Researcher: The target is ribosomal silencing factor RsfS from an Acidobacteriota bacterium: MSADAALIADAVEDLKGIDLLVLNVRGLASFTDFLVICSGSSDRHVKAIVDGIKVKLRAANVTPLHTEGYEEGAWALIDFVDCLVNVFTPETRRFYQLERVWRDAPVLLGERAELLPEGQAVEESQTGPEDVSTGVSRA

The starting nanobody, numbered sequentially along the chain, is: EVQLVESGGGLVQAGGSLRLFCAASGFTVSSYIMAWLRQAPGKRREWVALIQGRVLTLYADSVKDRFTISRDNAKNTVSLQMNSLKPEDTAIYFCARPKRVKYDLWGQGTQVTVSS

This is the structural model for those sequences.
């Protein structure tokens, strides 16, 4: 596990992050080496975890390339290039089931969660257009 | 004023390819998670692909290695490249914006029909 991933894991623990999971995705993904996943209990806790990670890594002269989803606090992503950090609220984590995609990746820290059936999460949150075509033209 | 508009659907032979586009207005796609879903006749809507951040992409098992989601921040669009199409891929394809555990914005959909 890289020094950056270890610092990130330490920051998550310091900030009481929930269900920390670190996956080695080298050879499985082209865009990063380590996938770090954890939960915050609320939008505010998610933001606090992200802030704490950035502070800790900044102290080691590591700054992220990019941060996404911070303002909403439901799924925040911090891109450190070699490490991709994902901080979710628990309901959002269950909805996306990021771990499912990487079920073959070695676990470096933590434990995988039980997965929901593939179709269920979409149905629970689905709102959409009234019409679902069964081969009908609108003309 | 906030909307998504899909395009690029059509009729294609099995084994063929199509590229779908989703144009966003009223917001910036790079600031949000963006997703493609589909609904076949008589079936429930299912998630297909999702993009978050620089390169984090997720795919349903049924389309993995055949479909590629991407976004063009300059054009404010999300696209879905669909290769090796099968009759089972026949559906209305929707672009959607996830928010928490819901999709708070949907396009009207674009029909993809794959003939054998």
């Amino acid at each position: 596990m890289s020094a950056d991933a270890a610092l990130i894991a330490d920051a998550v623990e310091d900030l009481k992050g929930i269900d920390l999971l670190v996956l080695n995705v080298r050879g499985l993904a082209s865009f990063t080496d380590f996938l770090v996943i954890c939960s915050g209990s609320s939008d505010r806790h998610v933001k606090a975890i992200v802030d704490g990670i950035k502070v800790k890594l900044r102290a080691a002269n590591v700054t992220p390339l990019h941060t996404e989803g911070y303002e909403e606090g439901a799924w925040a992503l911090i891109d450190f290039v070699d490490c991709l950090v994902n901080v979710f609220t628990p309901e959002t984590r269950r909805f996306y089931q990021l771990e499912r995609v990487w079920r073959d990746a070695p676990v470096l820290l933590g434990e995988r969660a039980e997965l929901l059936p593939e179709g269920q999460a979409v149905e629970e949150s689905q709102t959409g257009p009234e019409d679902v075509s069964t081969g009908v033209s609108r003309a | 004023e906030v909307q998504l508009v899909e395009s690029g659907g059509g009729l294609v032979q099995a084994g063929g390819s199509l590229r779908l586009f989703c144009a966003a207005s009223g917001f910036t796609v790079s600031s949000y998670i963006m997703a493609w879903l589909r609904q076949a006749p008589g079936k429930r809507r299912e998630w297909v692909a999702l993009i978050q951040g620089r390169v984090l992409t997720l795919y349903a098992d049924s389309v993995k290695d055949r479909f590629t989601i991407s976004r063009d921040n300059a054009k404010n669009t999300v696209s879905l490249q669909m290769n090796s199409l099968k009759p089972e891929d026949t559906a209305i394809y929707f672009c959607a914006r996830p928010k928490r555990v819901k999709y708070d914005l949907w396009g009207q959909g674009t029909q993809v029909t794959v003939s054998s």

Modeller: All structures and effects here come from computation, not from experiment.

Researcher: What happens with S to K at position 31 in CDR1 and P to G at position 98 in CDR3?

Modeller: Predicted binding is greatly improved, and this mutant becomes the template. Neither residue at 31 holds a steady contact. P98 rested against target Y96, which glycine only grazes. The pose shifts, bringing binder L58 against target W102 and binder R100 against target E72. Glycine may let the loop settle differently, though neither substitution is tested alone.

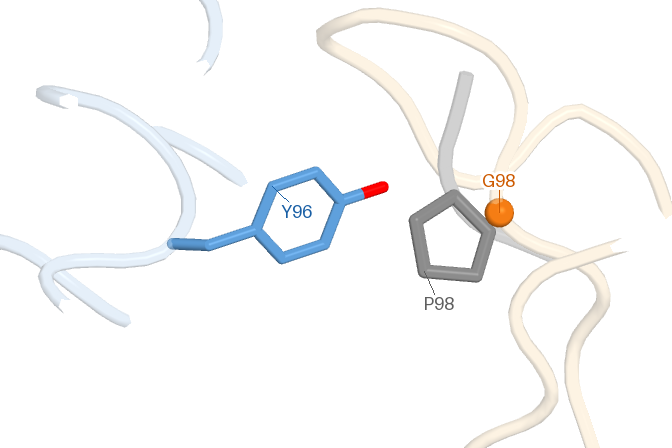
P to G at position 98 beside target Y96, with the old side chain gray, the new one orange and target residues blue. Throughout, dashed lines are the polar contacts of just the one model drawn; the text goes by what most predictions agree on, which may be fewer bonds.

Researcher: Next, L to S at position 56 in CDR2, with K to R at position 99 in CDR3?

Modeller: The calculation strongly disfavors it. L56 covered a hydrophobic patch of target F31, W75, L77, L84 and L98, while small, polar serine just brushes L84. R99 gains a salt bridge to target E72, apparently too little compensation.

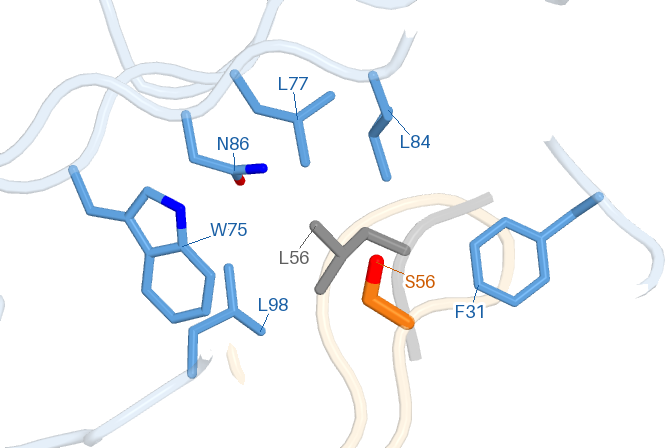
L to S at position 56, with target F31, W75, L77, L84 and L98.

Researcher: And G to T at position 98 with V to I at position 101, both in CDR3?

Modeller: This scores below the template. Threonine hardly reaches target Y96, and isoleucine meets the same target E91, T92 and F95 as valine. The contacts don't explain the drop.

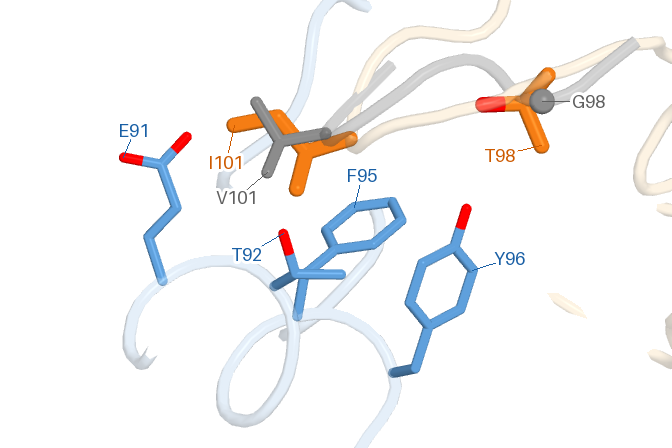
G to T at position 98 and V to I at position 101, near target E91, T92, F95 and Y96.

Researcher: What about L to D at position 56 and L to G at position 58, in CDR2?

Modeller: Predicted binding is sharply reduced, and the nanobody cannot be placed reliably. L58 lay against target L98, V101 and W102. Aspartate at 56 would bring a charge into the hydrophobic patch, which is probably costly.

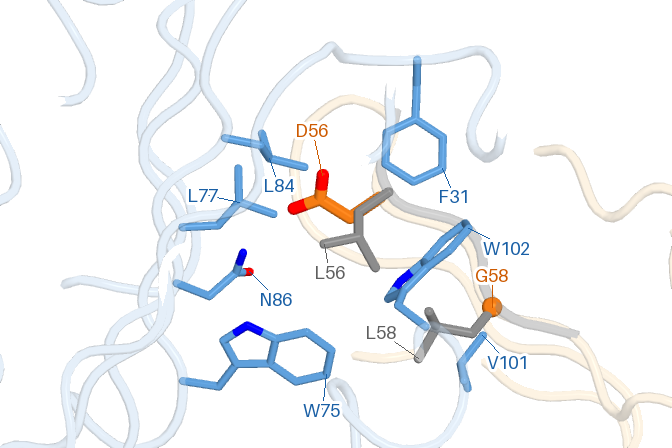
L to D at position 56 and L to G at position 58, laid onto the template's pose near target F31, W75, V101 and W102.

Researcher: Take L to Y at position 56, with Y to F at position 103 in CDR3.

Modeller: The pair is predicted to weaken binding greatly, leaving the pose uncertain. Tyrosine may fit the leucine's patch poorly, while Y103, which lay against target F95 and Q126, loses its hydroxyl. Either could matter.

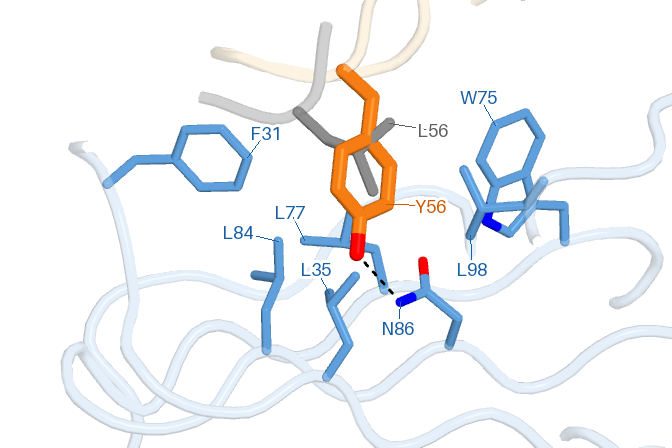
L to Y at position 56, among target F31, W75, L77, L84 and L98.

Researcher: How about Q to K at position 52 in CDR2, plus V to F at position 101 and K to Q at position 102 in CDR3?

Modeller: The calculation favors this mutant, making it the template. K52 keeps the hydrogen bond to target W75's backbone and adds contact with L77. F101 offers target E91, T92 and F95 a broader, aromatic surface, while 102 stays peripheral. In a shifted pose, binder Y103 also reaches target Y96. The three share the credit.

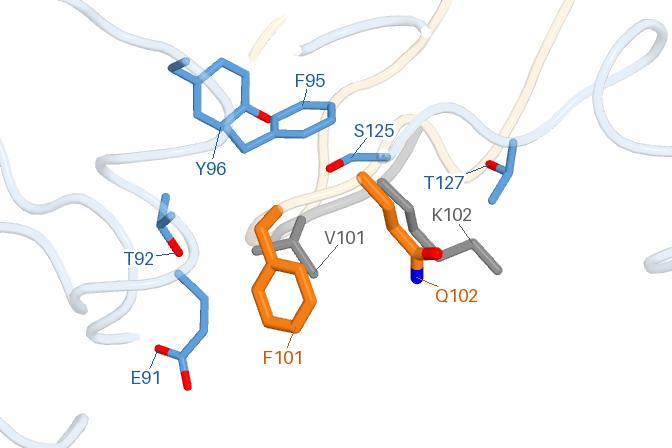
V to F at position 101 and K to Q at position 102, near target E91, T92, F95 and Y96.

Researcher: Then Y to N at position 59 in CDR2, with G to A at position 98?

Modeller: Predicted binding is reduced. Both residues at 59 only skim target V101. Alanine makes contact with target Y96, but the pose moves and binder Y103 loses that same ring. Even a methyl at 98 may disturb the loop.

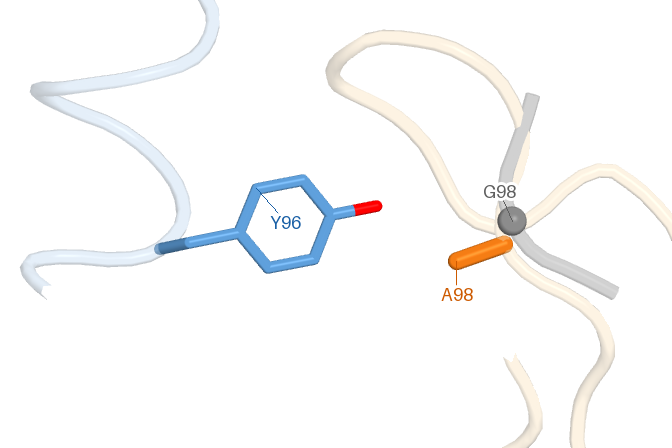
G to A at position 98, beside target Y96.

Researcher: What of G to R at position 53 in CDR2, R to T at position 100 and Y to T at position 103?

Modeller: It scores far below the template, without a dependable pose. R100 formed a salt bridge with target D43, and Y103 lay against target F95 and Y96. Threonine offers neither charge nor ring, and arginine may crowd the space glycine left near target E68.

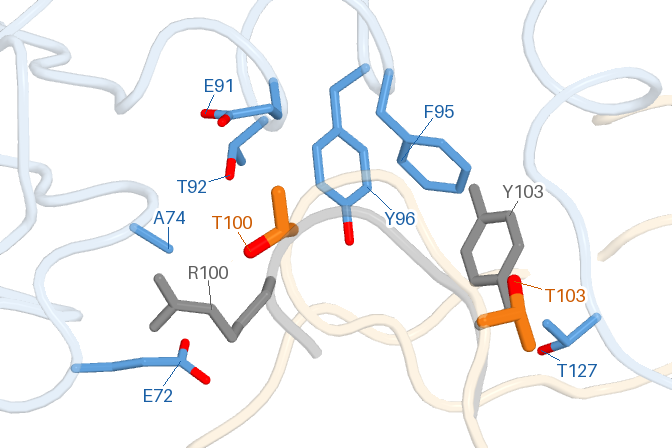
R to T at position 100 and Y to T at position 103, laid onto the template's pose near target E72, A74, F95 and Y96.

Researcher: Consider I to S at position 33 in CDR1, F to L at position 101 and Y to H at position 103.

Modeller: The calculation disfavors these heavily. The pose shifts, and I33's contacts with target W75 and Y96 give way to a backbone hydrogen bond with E68. L101 only grazes target F95, and H103 holds nothing steadily. Losing so much cover on the target's aromatics is the likely cause.

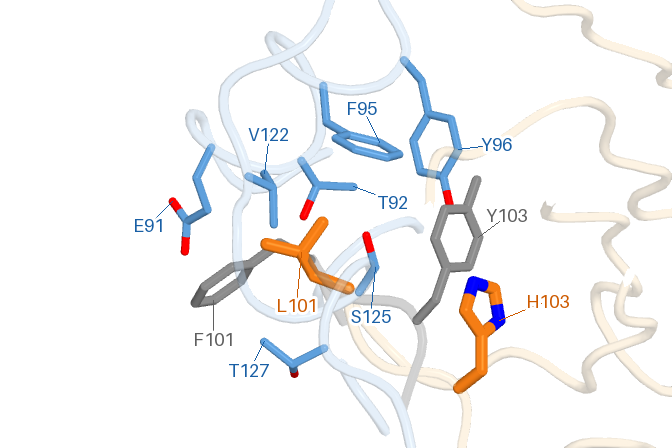
F to L at position 101 and Y to H at position 103, near target E91, T92, F95 and Y96.

Researcher: And K to Y at position 52, with Q to K at position 102?

Modeller: Predicted binding is improved, and both enter the template. Y52 retains the backbone hydrogen bond and contacts with target W75 and L77, and its ring extends to E68. Binder R54 regains a salt bridge to target D79. Since 102 remains marginal, tyrosine is the likelier contributor.

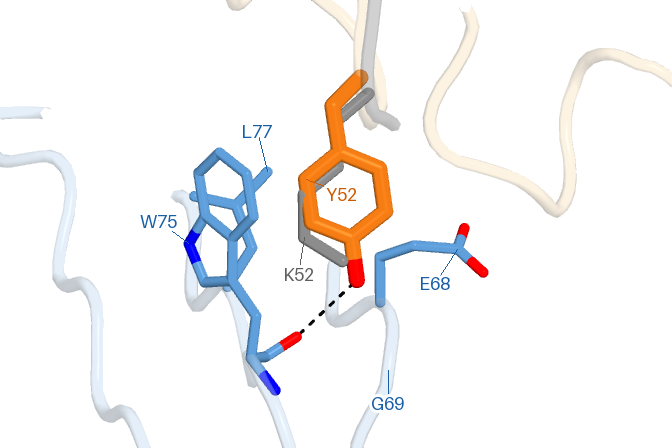
K to Y at position 52, with target E68, G69, W75 and L77.

Researcher: What about L to H at position 50 in CDR2 and F to V at position 101?

Modeller: They are predicted to weaken binding considerably. L50 touched target W75 and Y96, whereas the more polar histidine keeps only Y96. Valine has the same partners as phenylalanine but less surface to offer, so both may contribute.

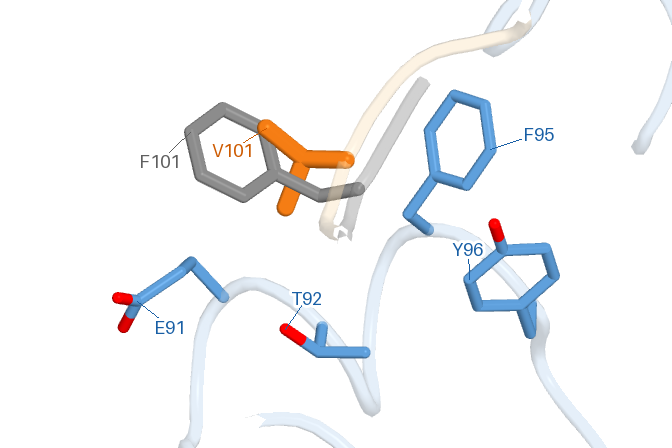
F to V at position 101, near target E91, T92, F95 and Y96.

Researcher: Now I to V at position 33 and G to P at position 98?

Modeller: This scores far below the template. Valine still meets target W75 and Y96, and proline touches Y96, but binder R100 loses target E72 and A74. Proline's rigid backbone plausibly holds CDR3 in a less suitable shape.

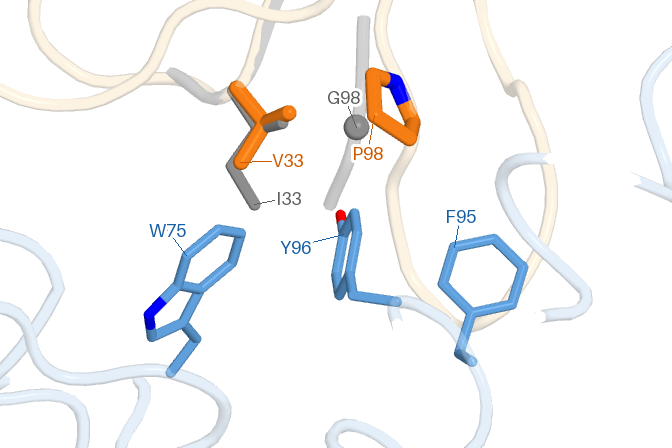
I to V at position 33 and G to P at position 98, near target W75, F95 and Y96.

Researcher: How do G to N at position 53 and R to S at position 54 fare in CDR2?

Modeller: Predicted binding is much reduced. N53 gains a hydrogen bond to target E68, but serine gives up R54's salt bridge to target D79 and its contacts with L65 and H66. The arginine's reach and charge seem worth more.

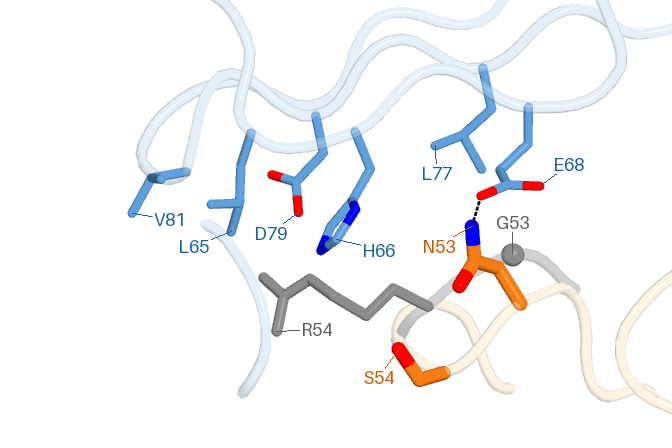
G to N at position 53 and R to S at position 54, near target L65, H66, E68 and D79.

Researcher: And L to G at position 58 with F to H at position 101?

Modeller: These are predicted to strengthen binding, so the template takes both. H101 keeps target E91, T92 and F95, and a polar ring may suit that partly polar site. G58 gives up most of leucine's contacts, so the contacts don't readily explain the gain. Its tolerance here points to aspartate at 56 in the earlier pairing.

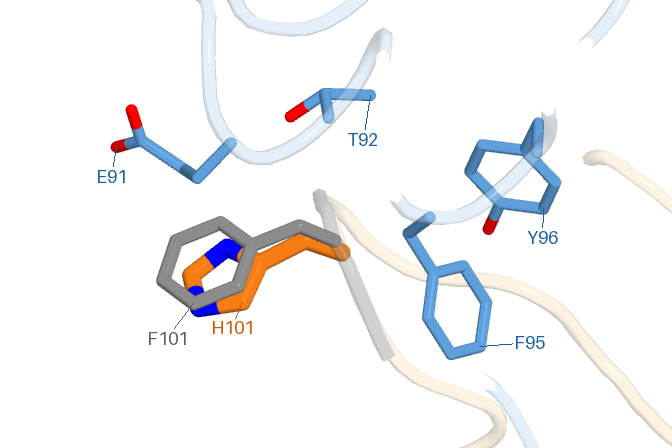
F to H at position 101, with target E91, T92, F95 and Y96.

Researcher: What about G to P at position 98 with K to G at position 99?

Modeller: The calculation strongly disfavors them and finds no trustworthy pose. Glycine removes the lysine that lay against acidic target E72, and proline may again constrain the loop.

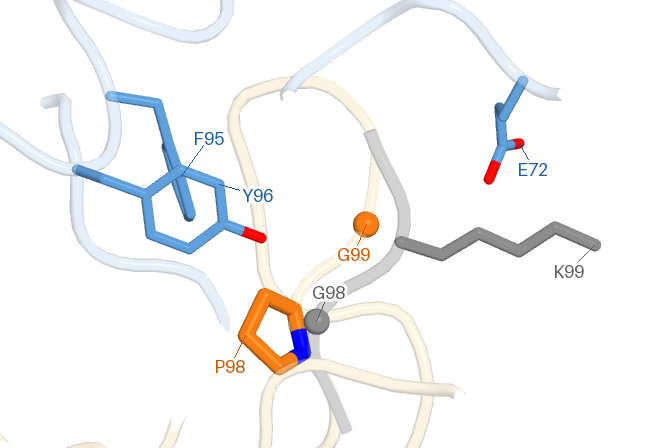
G to P at position 98 and K to G at position 99, laid onto the template's pose near target E72, F95 and Y96.

Researcher: Take R to W at position 54, L to Y at position 56 and H to L at position 101.

Modeller: Predicted binding is greatly reduced, and the placement is unreliable. Tryptophan cannot replace the salt bridge to target D79, two bulky rings may crowd CDR2, and leucine removes the ring beside target F95.

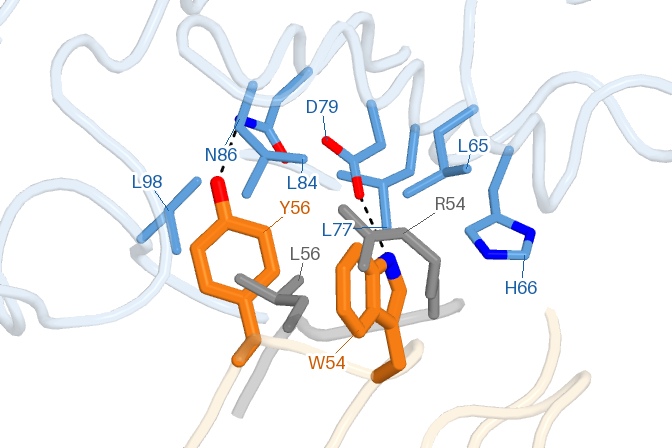
R to W at position 54 and L to Y at position 56, near target L65, H66, D79 and L84.

Researcher: And L to Y at position 56, R to V at position 100 and K to L at position 102?

Modeller: That mutant scores far below the template. Here Y56 keeps leucine's partners and adds target W102, while 102 in the binder stays peripheral. V100 loses the salt bridge to target D43 and the hydrogen bond to E72's backbone, the clearest visible cost.

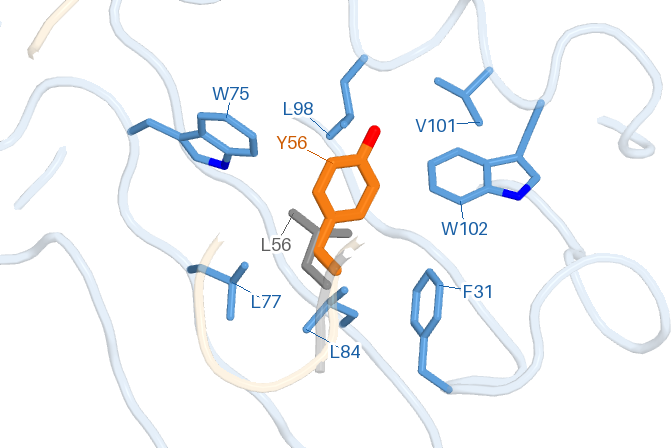
L to Y at position 56, among target F31, W75, L84, L98 and W102.

Researcher: What about R to S at position 54, R to K at position 100 and H to V at position 101?

Modeller: Predicted binding is reduced. S54 manages a hydrogen bond to target D79 in place of the salt bridge, and V101 keeps histidine's partners. K100 stays positive yet loses target D43, suggesting that arginine's shape matters too.

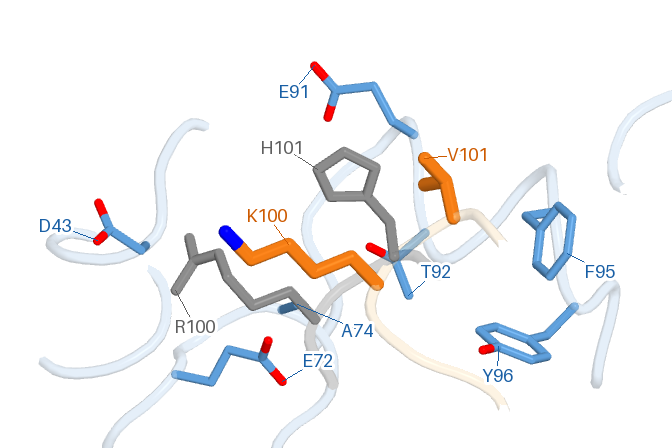
R to K at position 100 and H to V at position 101, near target D43, E72, E91 and F95.

Researcher: Which design comes out best overall?

Modeller: The template carrying K31, Y52, G58, G98 and H101, which scores far above the start with a confidently predicted interface: EVQLVESGGGLVQAGGSLRLFCAASGFTVSKYIMAWLRQAPGKRREWVALIYGRVLTGYADSVKDRFTISRDNAKNTVSLQMNSLKPEDTAIYFCARGKRHKYDLWGQGTQVTVSS

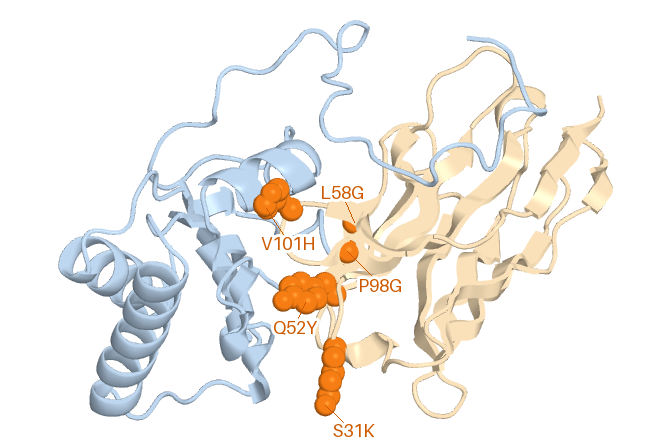
The final complex, with the target pale blue, the binder pale orange and side chains that differ from the start as orange spheres.

Researcher: What does this target want from a binder?

Modeller: The predictions favor hydrophobic cover on its aromatic surface: binder L56 in the patch around target F31, W75 and L84, I33 against target W75 and Y96, and Y52 beside target W75. They favor rings at binder 101 and 103 against target F95, and arginines at 54 and 100 to pair with target D79 and D43. Glycine suits binder position 98, while 58 needs no side chain and 102 makes little contact.

They disfavor mutants that replace L56, either arginine or Y103, or put a side chain at 98, especially proline. Because every substitution came with others, these preferences are inferences from recurring patterns.